# Interface substitutions in a minibinder against a PepSY domain-containing protein

The starting design is a helical minibinder of 94 residues that rests its first and third helices against a PepSY domain-containing protein from Alphaproteobacteria. All structures and binding outcomes here are computational predictions, with no experiment behind them.

Target sequence: MDVDKAIALVSAAGIELTDRRRNGNDDGWSLSFSNGAALEVGDDGKVSASGKGAEAVASLLGLQAKPAGG

Starting design: SLPMMAAAAVANVELQINALENTVKTRAPKGVKKEKERVFNEAAREAEKHVEILKKGGLSSAEIERHGDKGLDILAKAFIEIKAIIDRYRRENQ

Structure prediction before any mutation:
């Protein structure tokens, strides 16, 4: 997923970007949002959400990495 | 299961349609309301075609992902366009 697309989808829901920086490995972006969520957006297109509000952000981005319990 | 995957994709696209609608109707300057509503309505209509396809069922895992991603891509581009409209209005009214 492209970092600008991720920012747009989260911003459309009224969750504001509060910080944007290259990550320590220089292979992606680290984003912080007003609801406490953090996103790692790799240059390879891998996205992971963490922190407070991560579920809301994951839903807005269509992330389907969590398996449903049986 | 493929039905649960399709339902999740529908929920994600519908969530974004609702989010963009709220932004256009409640957070947009009145001076550009009509233009932004037109952009939203067109994007929503196009994204809903993918929602309808997902709701029909019978899709492979790859097809479900493709239609969900396309729906989100349409809505992201619409938000970016709406933001550009707002930003231009602000410059012209300074």
């Amino acid at each position: 997923m492209d970092v600008d697309k991720a920012i747009a989808l989260v911003s459309a829901a009224g969750i504001e970007l509060t910080d944007r920086r290259r990550n320590g490995n220089d292979d992606g972006w680290s984003l912080s949002f007003s609801n406490g969520a953090a996103l790692e957006v790799g240059d390879d297109g891998k996205v992971s959400a963490s922190g407070k509000g991560a579920e809301a952000v994951a839903s807005l981005l269509g992330l389907q990495a969590k398996p449903a319990g049986g | 299961s493929l039905p649960m995957m399709a339902a999740a994709a529908v929920a994600n696209v519908e969530l974004q349609i609702n989010a963009l609608e709220n932004t256009v109707k409640t957070r947009a300057p009145k001076g550009v309301k009509k233009e932004k509503e037109r952009v939203f309505n067109e994007a929503a209509r196009e994204a809903e075609k993918h929602v309808e396809i997902l709701k029909k069922g019978g899709l492979s895992s790859a097809e479900i992902e493709r239609h969900g991603d396309k729906g989100l891509d349409i809505l992201a581009k619409a938000f970016i366009e709406i933001k550009a409209i707002i930003d231009r209005y602000r410059r012209e009214n300074q």

On binder helix 1, Asn12, Gln16 and Thr23 hydrogen-bond to the target backbone, Leu15 lies against target Ser59 and Leu60, Ala19 meets target Ala13, and Arg27 forms a salt bridge with target Glu16. On binder helix 3, Asp73 pairs with target Lys5, while Ala76, Phe79 and Ile80 cover the target helix between Lys5 and Ala12. Each mutant is made from, and compared with, the best design so far, called the template.

## Helix 1 and its neighbours on helix 3

The R27F mutant is predicted to bind far worse and is dropped. Binder Arg27 pairs with Glu16 in a target loop, and with phenylalanine there, no reliable binding mode emerges. The likely cause is that a neutral ring cannot replace the charge pair.

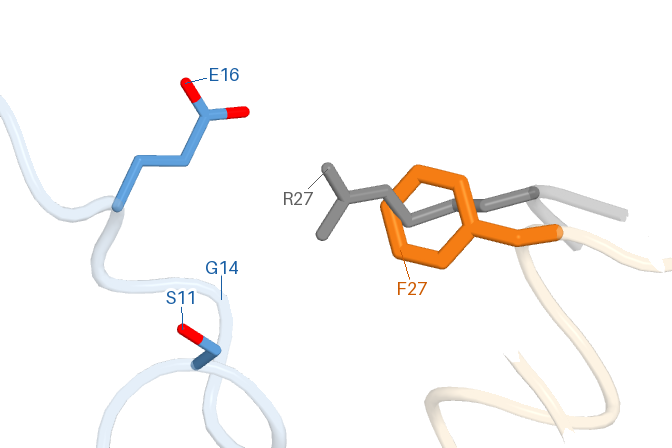
R27F near target Ser11, Gly14 and Glu16, with the old side chain gray, the new one orange and target residues blue. Dashes in these pictures mark polar contacts in a single prediction; a bond that most other predictions lack is treated as absent in the text.

With N12T, predicted binding improves greatly, and this mutant becomes the template. Binder Asn12 touches target Gly62 and hydrogen-bonds to the backbone of target Ser59; threonine keeps only the Gly62 contact. Its compact side chain may fit better, although the contacts alone do not explain the gain.

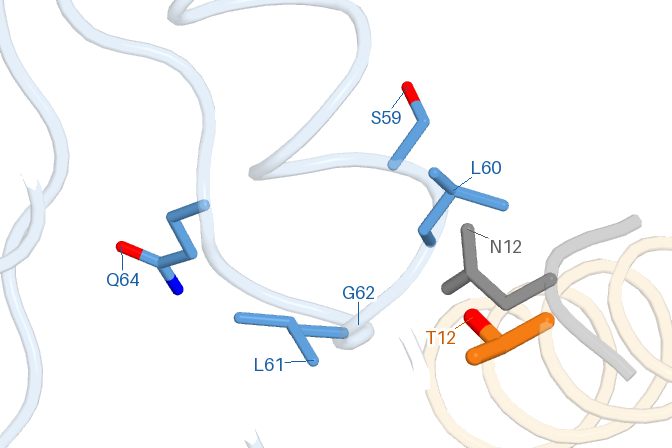
N12T beside target Ser59, Leu60, Leu61 and Gly62.

Against the template, A76L is predicted to make a far poorer binder. Binder Ala76 sits against target Lys5 and Leu9, whereas the leucine mutant cannot be placed with confidence. Leucine's branched shape may be awkward in this space.

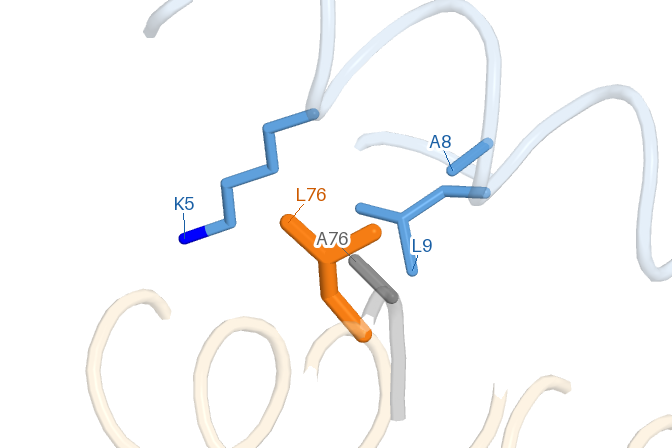
A76L beside target Lys5, Ala8 and Leu9.

The Q16F/A19L/R27H mutant is computed to bind much less strongly than the template. Binder Phe16 touches target Leu9 and Leu60 but lacks glutamine's hydrogen bonds to their backbones. Leu19 only grazes target Ala12 and Ala13, and His27 loses the salt bridge. The binder shifts: Thr12 and Leu15 lose their contacts, Leu72 reaches target Leu61, and Lys77 meets the like-charged target Lys5. No substitution can be singled out.

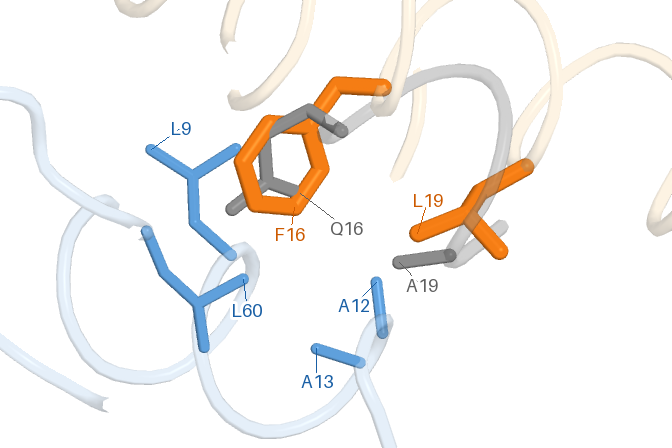
Q16F and A19L with target Leu9, Ala12, Ala13 and Leu60.

With T12I, L20P and F79E in place, the binder is expected to bind far worse, and its placement becomes uncertain. In the template, Thr12 meets target Gly62, Leu20 brushes target Ala12, and Phe79 covers target Ala8, Ser11 and Ala12. Proline may disrupt helix 1, and glutamate would bring a charge onto a largely nonpolar patch.

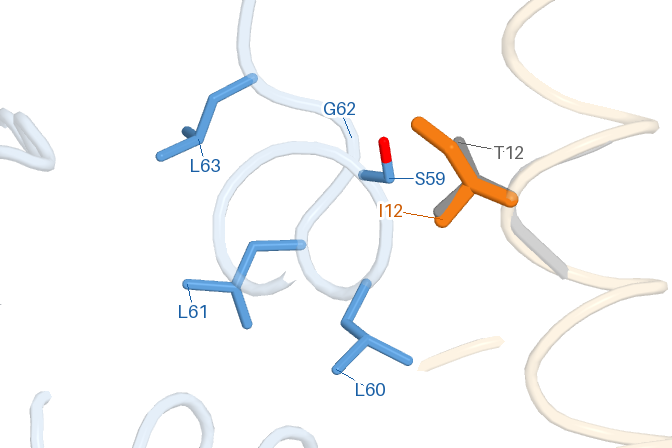
T12I, overlaid on the template's pose, near target Ser59, Leu60 and Gly62.

The Q16N mutant is predicted to bind better and is kept as the template. Binder Gln16 hydrogen-bonds to the backbones of target Leu9 and Leu60 and leans on Leu9. Asparagine retains the Leu60 bond and rests against that residue instead, suggesting that the shorter amide suits the gap.

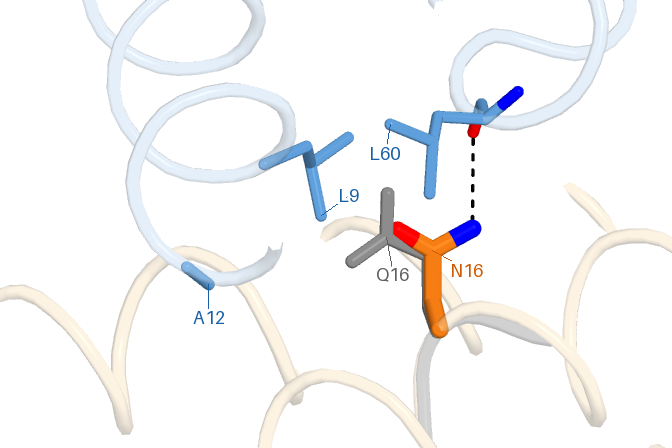
Q16N with target Leu9, Ala12 and Leu60.

## Around the target's alanine-rich patch

With K83Q, predicted binding holds about steady, and the template is retained. Neither lysine nor glutamine at this position on binder helix 3 makes a lasting contact with the target, consistent with the charge mattering little.

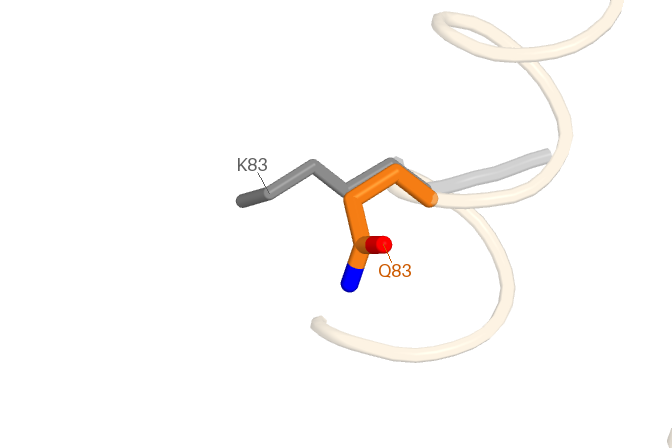
K83Q, with no target residue close enough to be drawn.

Against the template, A19K, L72D and F79M together are predicted to give a much poorer binder, with no dependable bound arrangement. Binder Ala19 and Leu72 normally meet target Ala13 and Leu9, respectively. Burying charges at these nonpolar contacts is probably costly, and methionine also gives up the flat ring of binder Phe79.

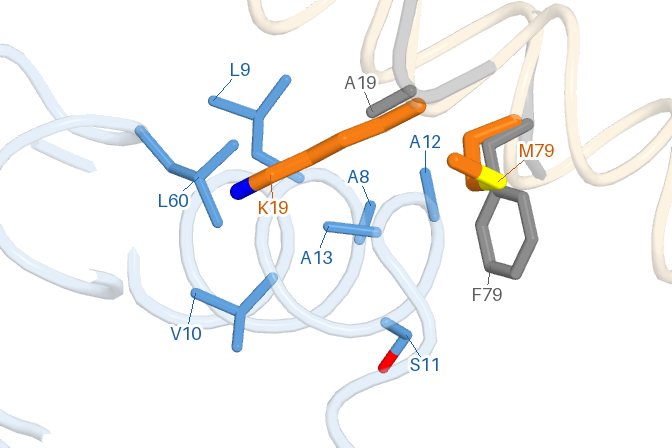
F79M and A19K, overlaid on the template's pose, near target Ala8, Ser11, Ala12 and Ala13.

The E21A/T23F/K36A mutant is computed to bind more strongly and becomes the template. Binder position 23 trades a hydrogen bond to the backbone of target Ala12 for a ring lying against that residue. Binder positions 21 and 36, the latter on helix 2, make no persistent target contact before or after. Added nonpolar burial is a plausible explanation, but the alanines may also contribute, for instance by favoring helix.

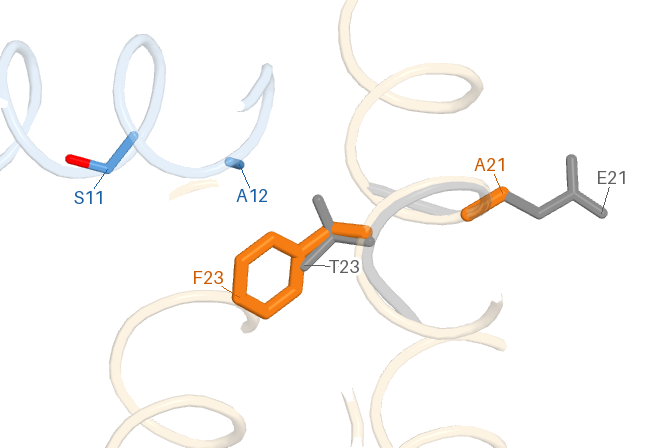
T23F and E21A, shown with target Ser11 and Ala12.

With F79K in place, the binder is expected to bind far worse. The template's ring spans target Ala8, Ser11 and Ala12, while the lysine mutant finds no convincing position. This single substitution suggests that those small residues need a broad, nonpolar partner.

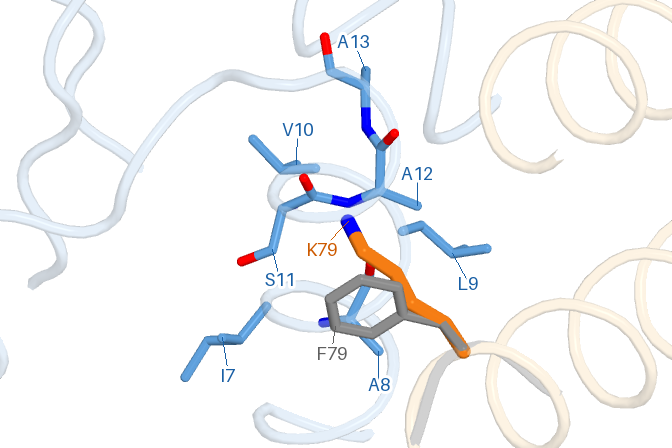
F79K, overlaid on the template's pose, near target Ala8, Ser11 and Ala12.

## Around target Lys5, Leu9 and Leu60

The N16Y/L72E/F79I mutant is predicted to bind far worse and is set aside, its bound geometry unresolved. It removes the binder amide that bonds to target Leu60, puts a charge where leucine meets target Leu9, and replaces the ring over target Ala8 and Ala12. Any of these could account for the loss.

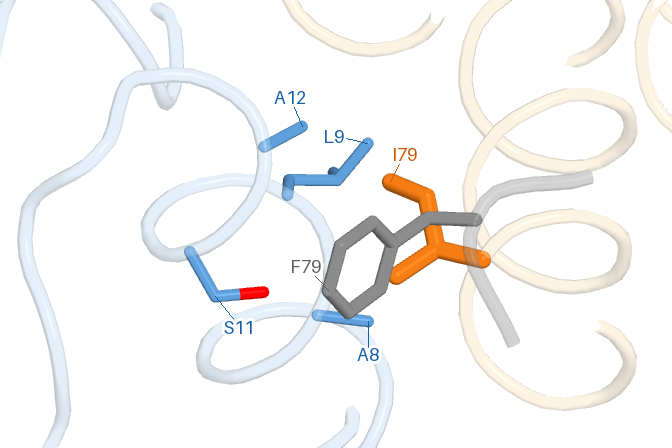
F79I with target Ala8, Leu9, Ser11 and Ala12.

With L72F, A76K and F79M, predicted binding deteriorates sharply, and no trustworthy complex results. Binder Lys76 could repel target Lys5, which alanine touches in the template. Phe72 might crowd target Leu9, and Met79 may cover the alanine-rich patch less well than phenylalanine.

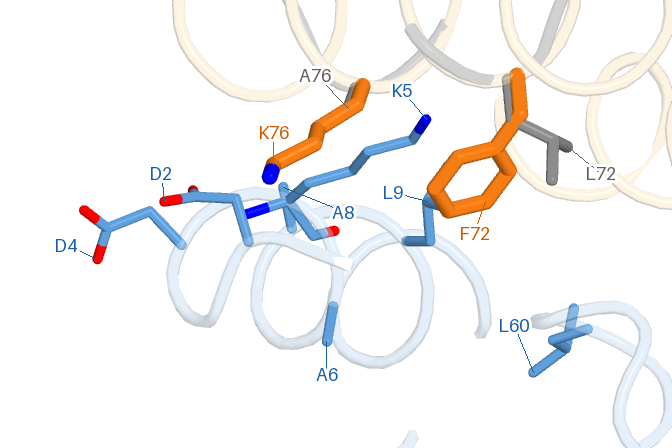
L72F and A76K, overlaid on the template's pose, near target Lys5, Ala8, Leu9 and Leu60.

Against the template, A76W is predicted to leave binding about unchanged, and it is not carried forward. Where alanine meets target Lys5 and Leu9, tryptophan lies against Asp2, Asp4 and Lys5. Binder Asp69 loses its backbone hydrogen bond with target Lys5, and binder Ile80 leaves target Ala8, so gains and losses may cancel. Size alone therefore cannot explain the A76L result.

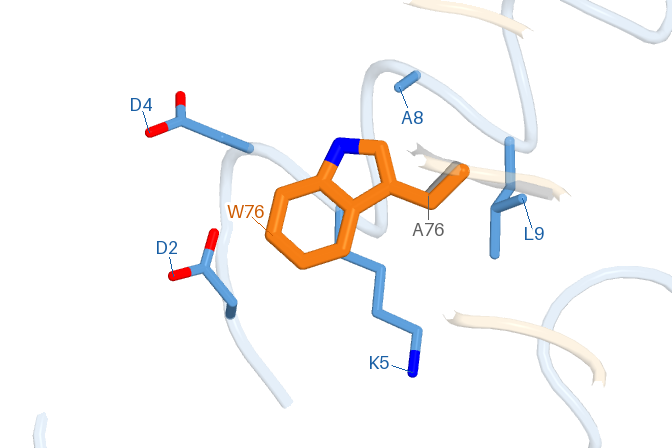
A76W with target Asp2, Asp4, Lys5, Ala8 and Leu9.

The N16Q/F23T/N41E mutant is computed to bind much less strongly and has no well-defined placement. Two substitutions undo earlier changes facing target Leu60 and Ala12, and the third adds a charge on binder helix 2, where Asn41 has no stable target contact. The reversions are plausible causes, though Glu41 cannot be excluded.

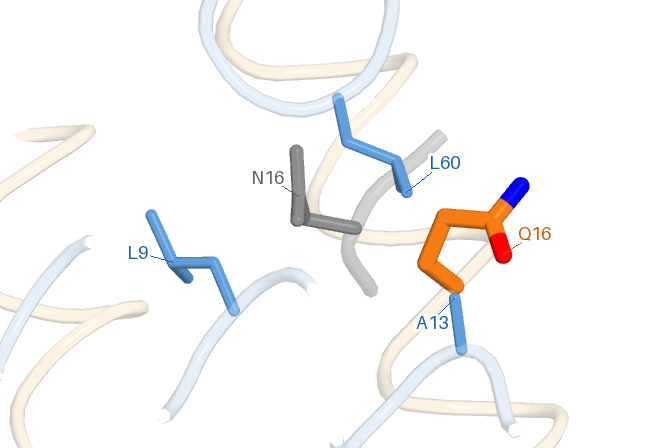
N16Q, overlaid on the template's pose, near target Leu9, Ala13 and Leu60.

With T12N, N16Q and A21E in place, the binder is expected to bind far worse. Binder Asn12 and Gln16 regain their hydrogen bonds to the backbones of target Ser59 and Leu9, while Glu21 stays unengaged. Binder Leu72, however, loses its contact with target Leu9. The restored hydrogen bonds may come at the expense of close nonpolar fit.

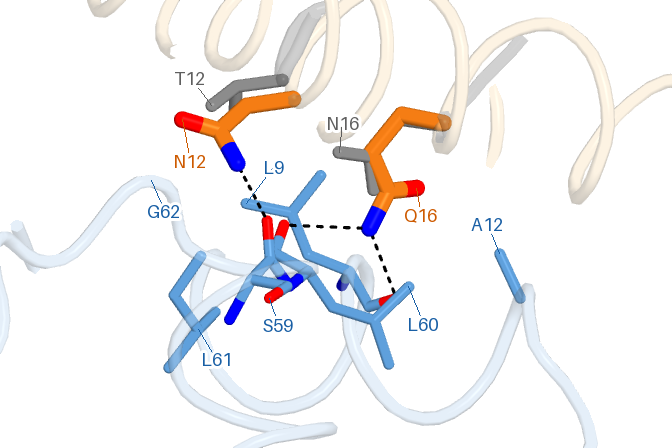
N16Q and T12N with target Leu9, Ser59, Leu60 and Gly62.

The L75K mutant is predicted to bind far worse and is discarded. Binder Leu75 only skims target Leu9, yet lysine leaves the complex poorly defined. So light a contact does not explain the loss; the leucine may help hold the binder's helices together.

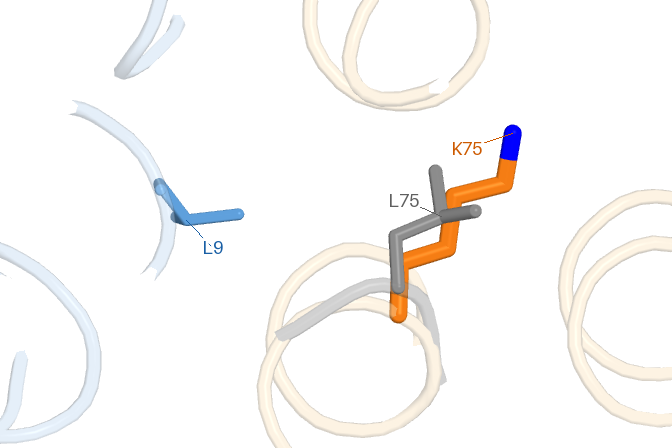
L75K near target Leu9.

With D69N, D73S and A76V, predicted binding declines, and the template stands. Binder position 69 loses its backbone hydrogen bond with target Lys5, and Ser73 offers that lysine a hydrogen bond in place of a salt bridge. Val76 adds a contact with target Ala8 as binder Ile80 loses one. Removing two negative charges near the lysine is a likely, though unisolated, cause.

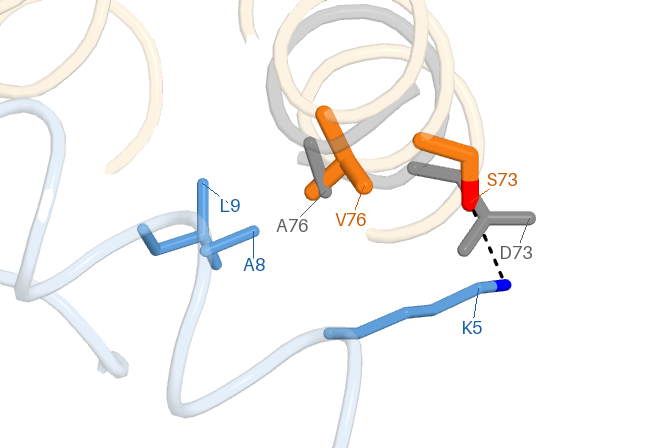
A76V and D73S with target Lys5, Ala8 and Leu9.

## The whole interface

The best design carries N12T, Q16N, E21A, T23F and K36A. It is predicted to bind far better than the starting design, and its interface is modelled with confidence.

Final design: SLPMMAAAAVATVELNINALANFVKTRAPKGVKKEAERVFNEAAREAEKHVEILKKGGLSSAEIERHGDKGLDILAKAFIEIKAIIDRYRRENQ

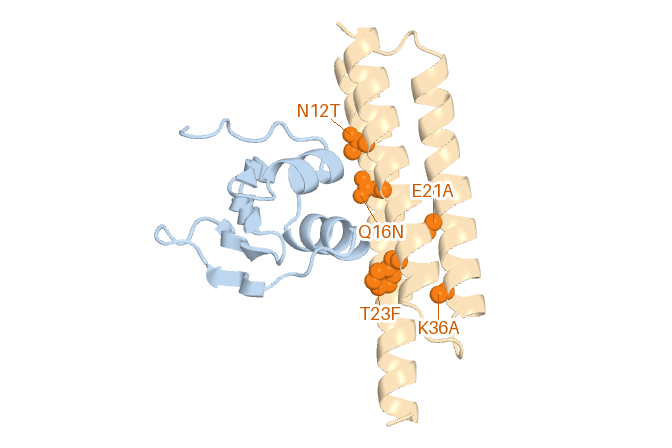
The final complex, with the target pale blue, the binder pale orange and side chains that differ from the start as orange spheres.

The predictions favor nonpolar cover for the target's alanine-rich helix: binder Phe79 over target Ala8, Ser11 and Ala12, supported by Phe23 on Ala12, Ala19 on Ala13, Leu72 on Leu9 and Ile80 on Ala8. Along target Ser59 to Gly62, they favor the compact polar binder residues Thr12 and Asn16 beside Leu15, even though the starting residues make more hydrogen bonds. Complementary charges flank these contacts, with binder Arg27 at target Glu16 and binder Asp73 and Asp69 at target Lys5.

At binder position 76, alanine suffices, tryptophan brings no predicted gain, and leucine is strongly disfavored. The predictions also argue against lysine at binder positions 75 and 79 and against giving up the Arg27 salt bridge. On the weaker evidence of combined substitutions, they discourage charges at binder positions 19 and 72, proline within helix 1, and removal of the acidic partners of target Lys5.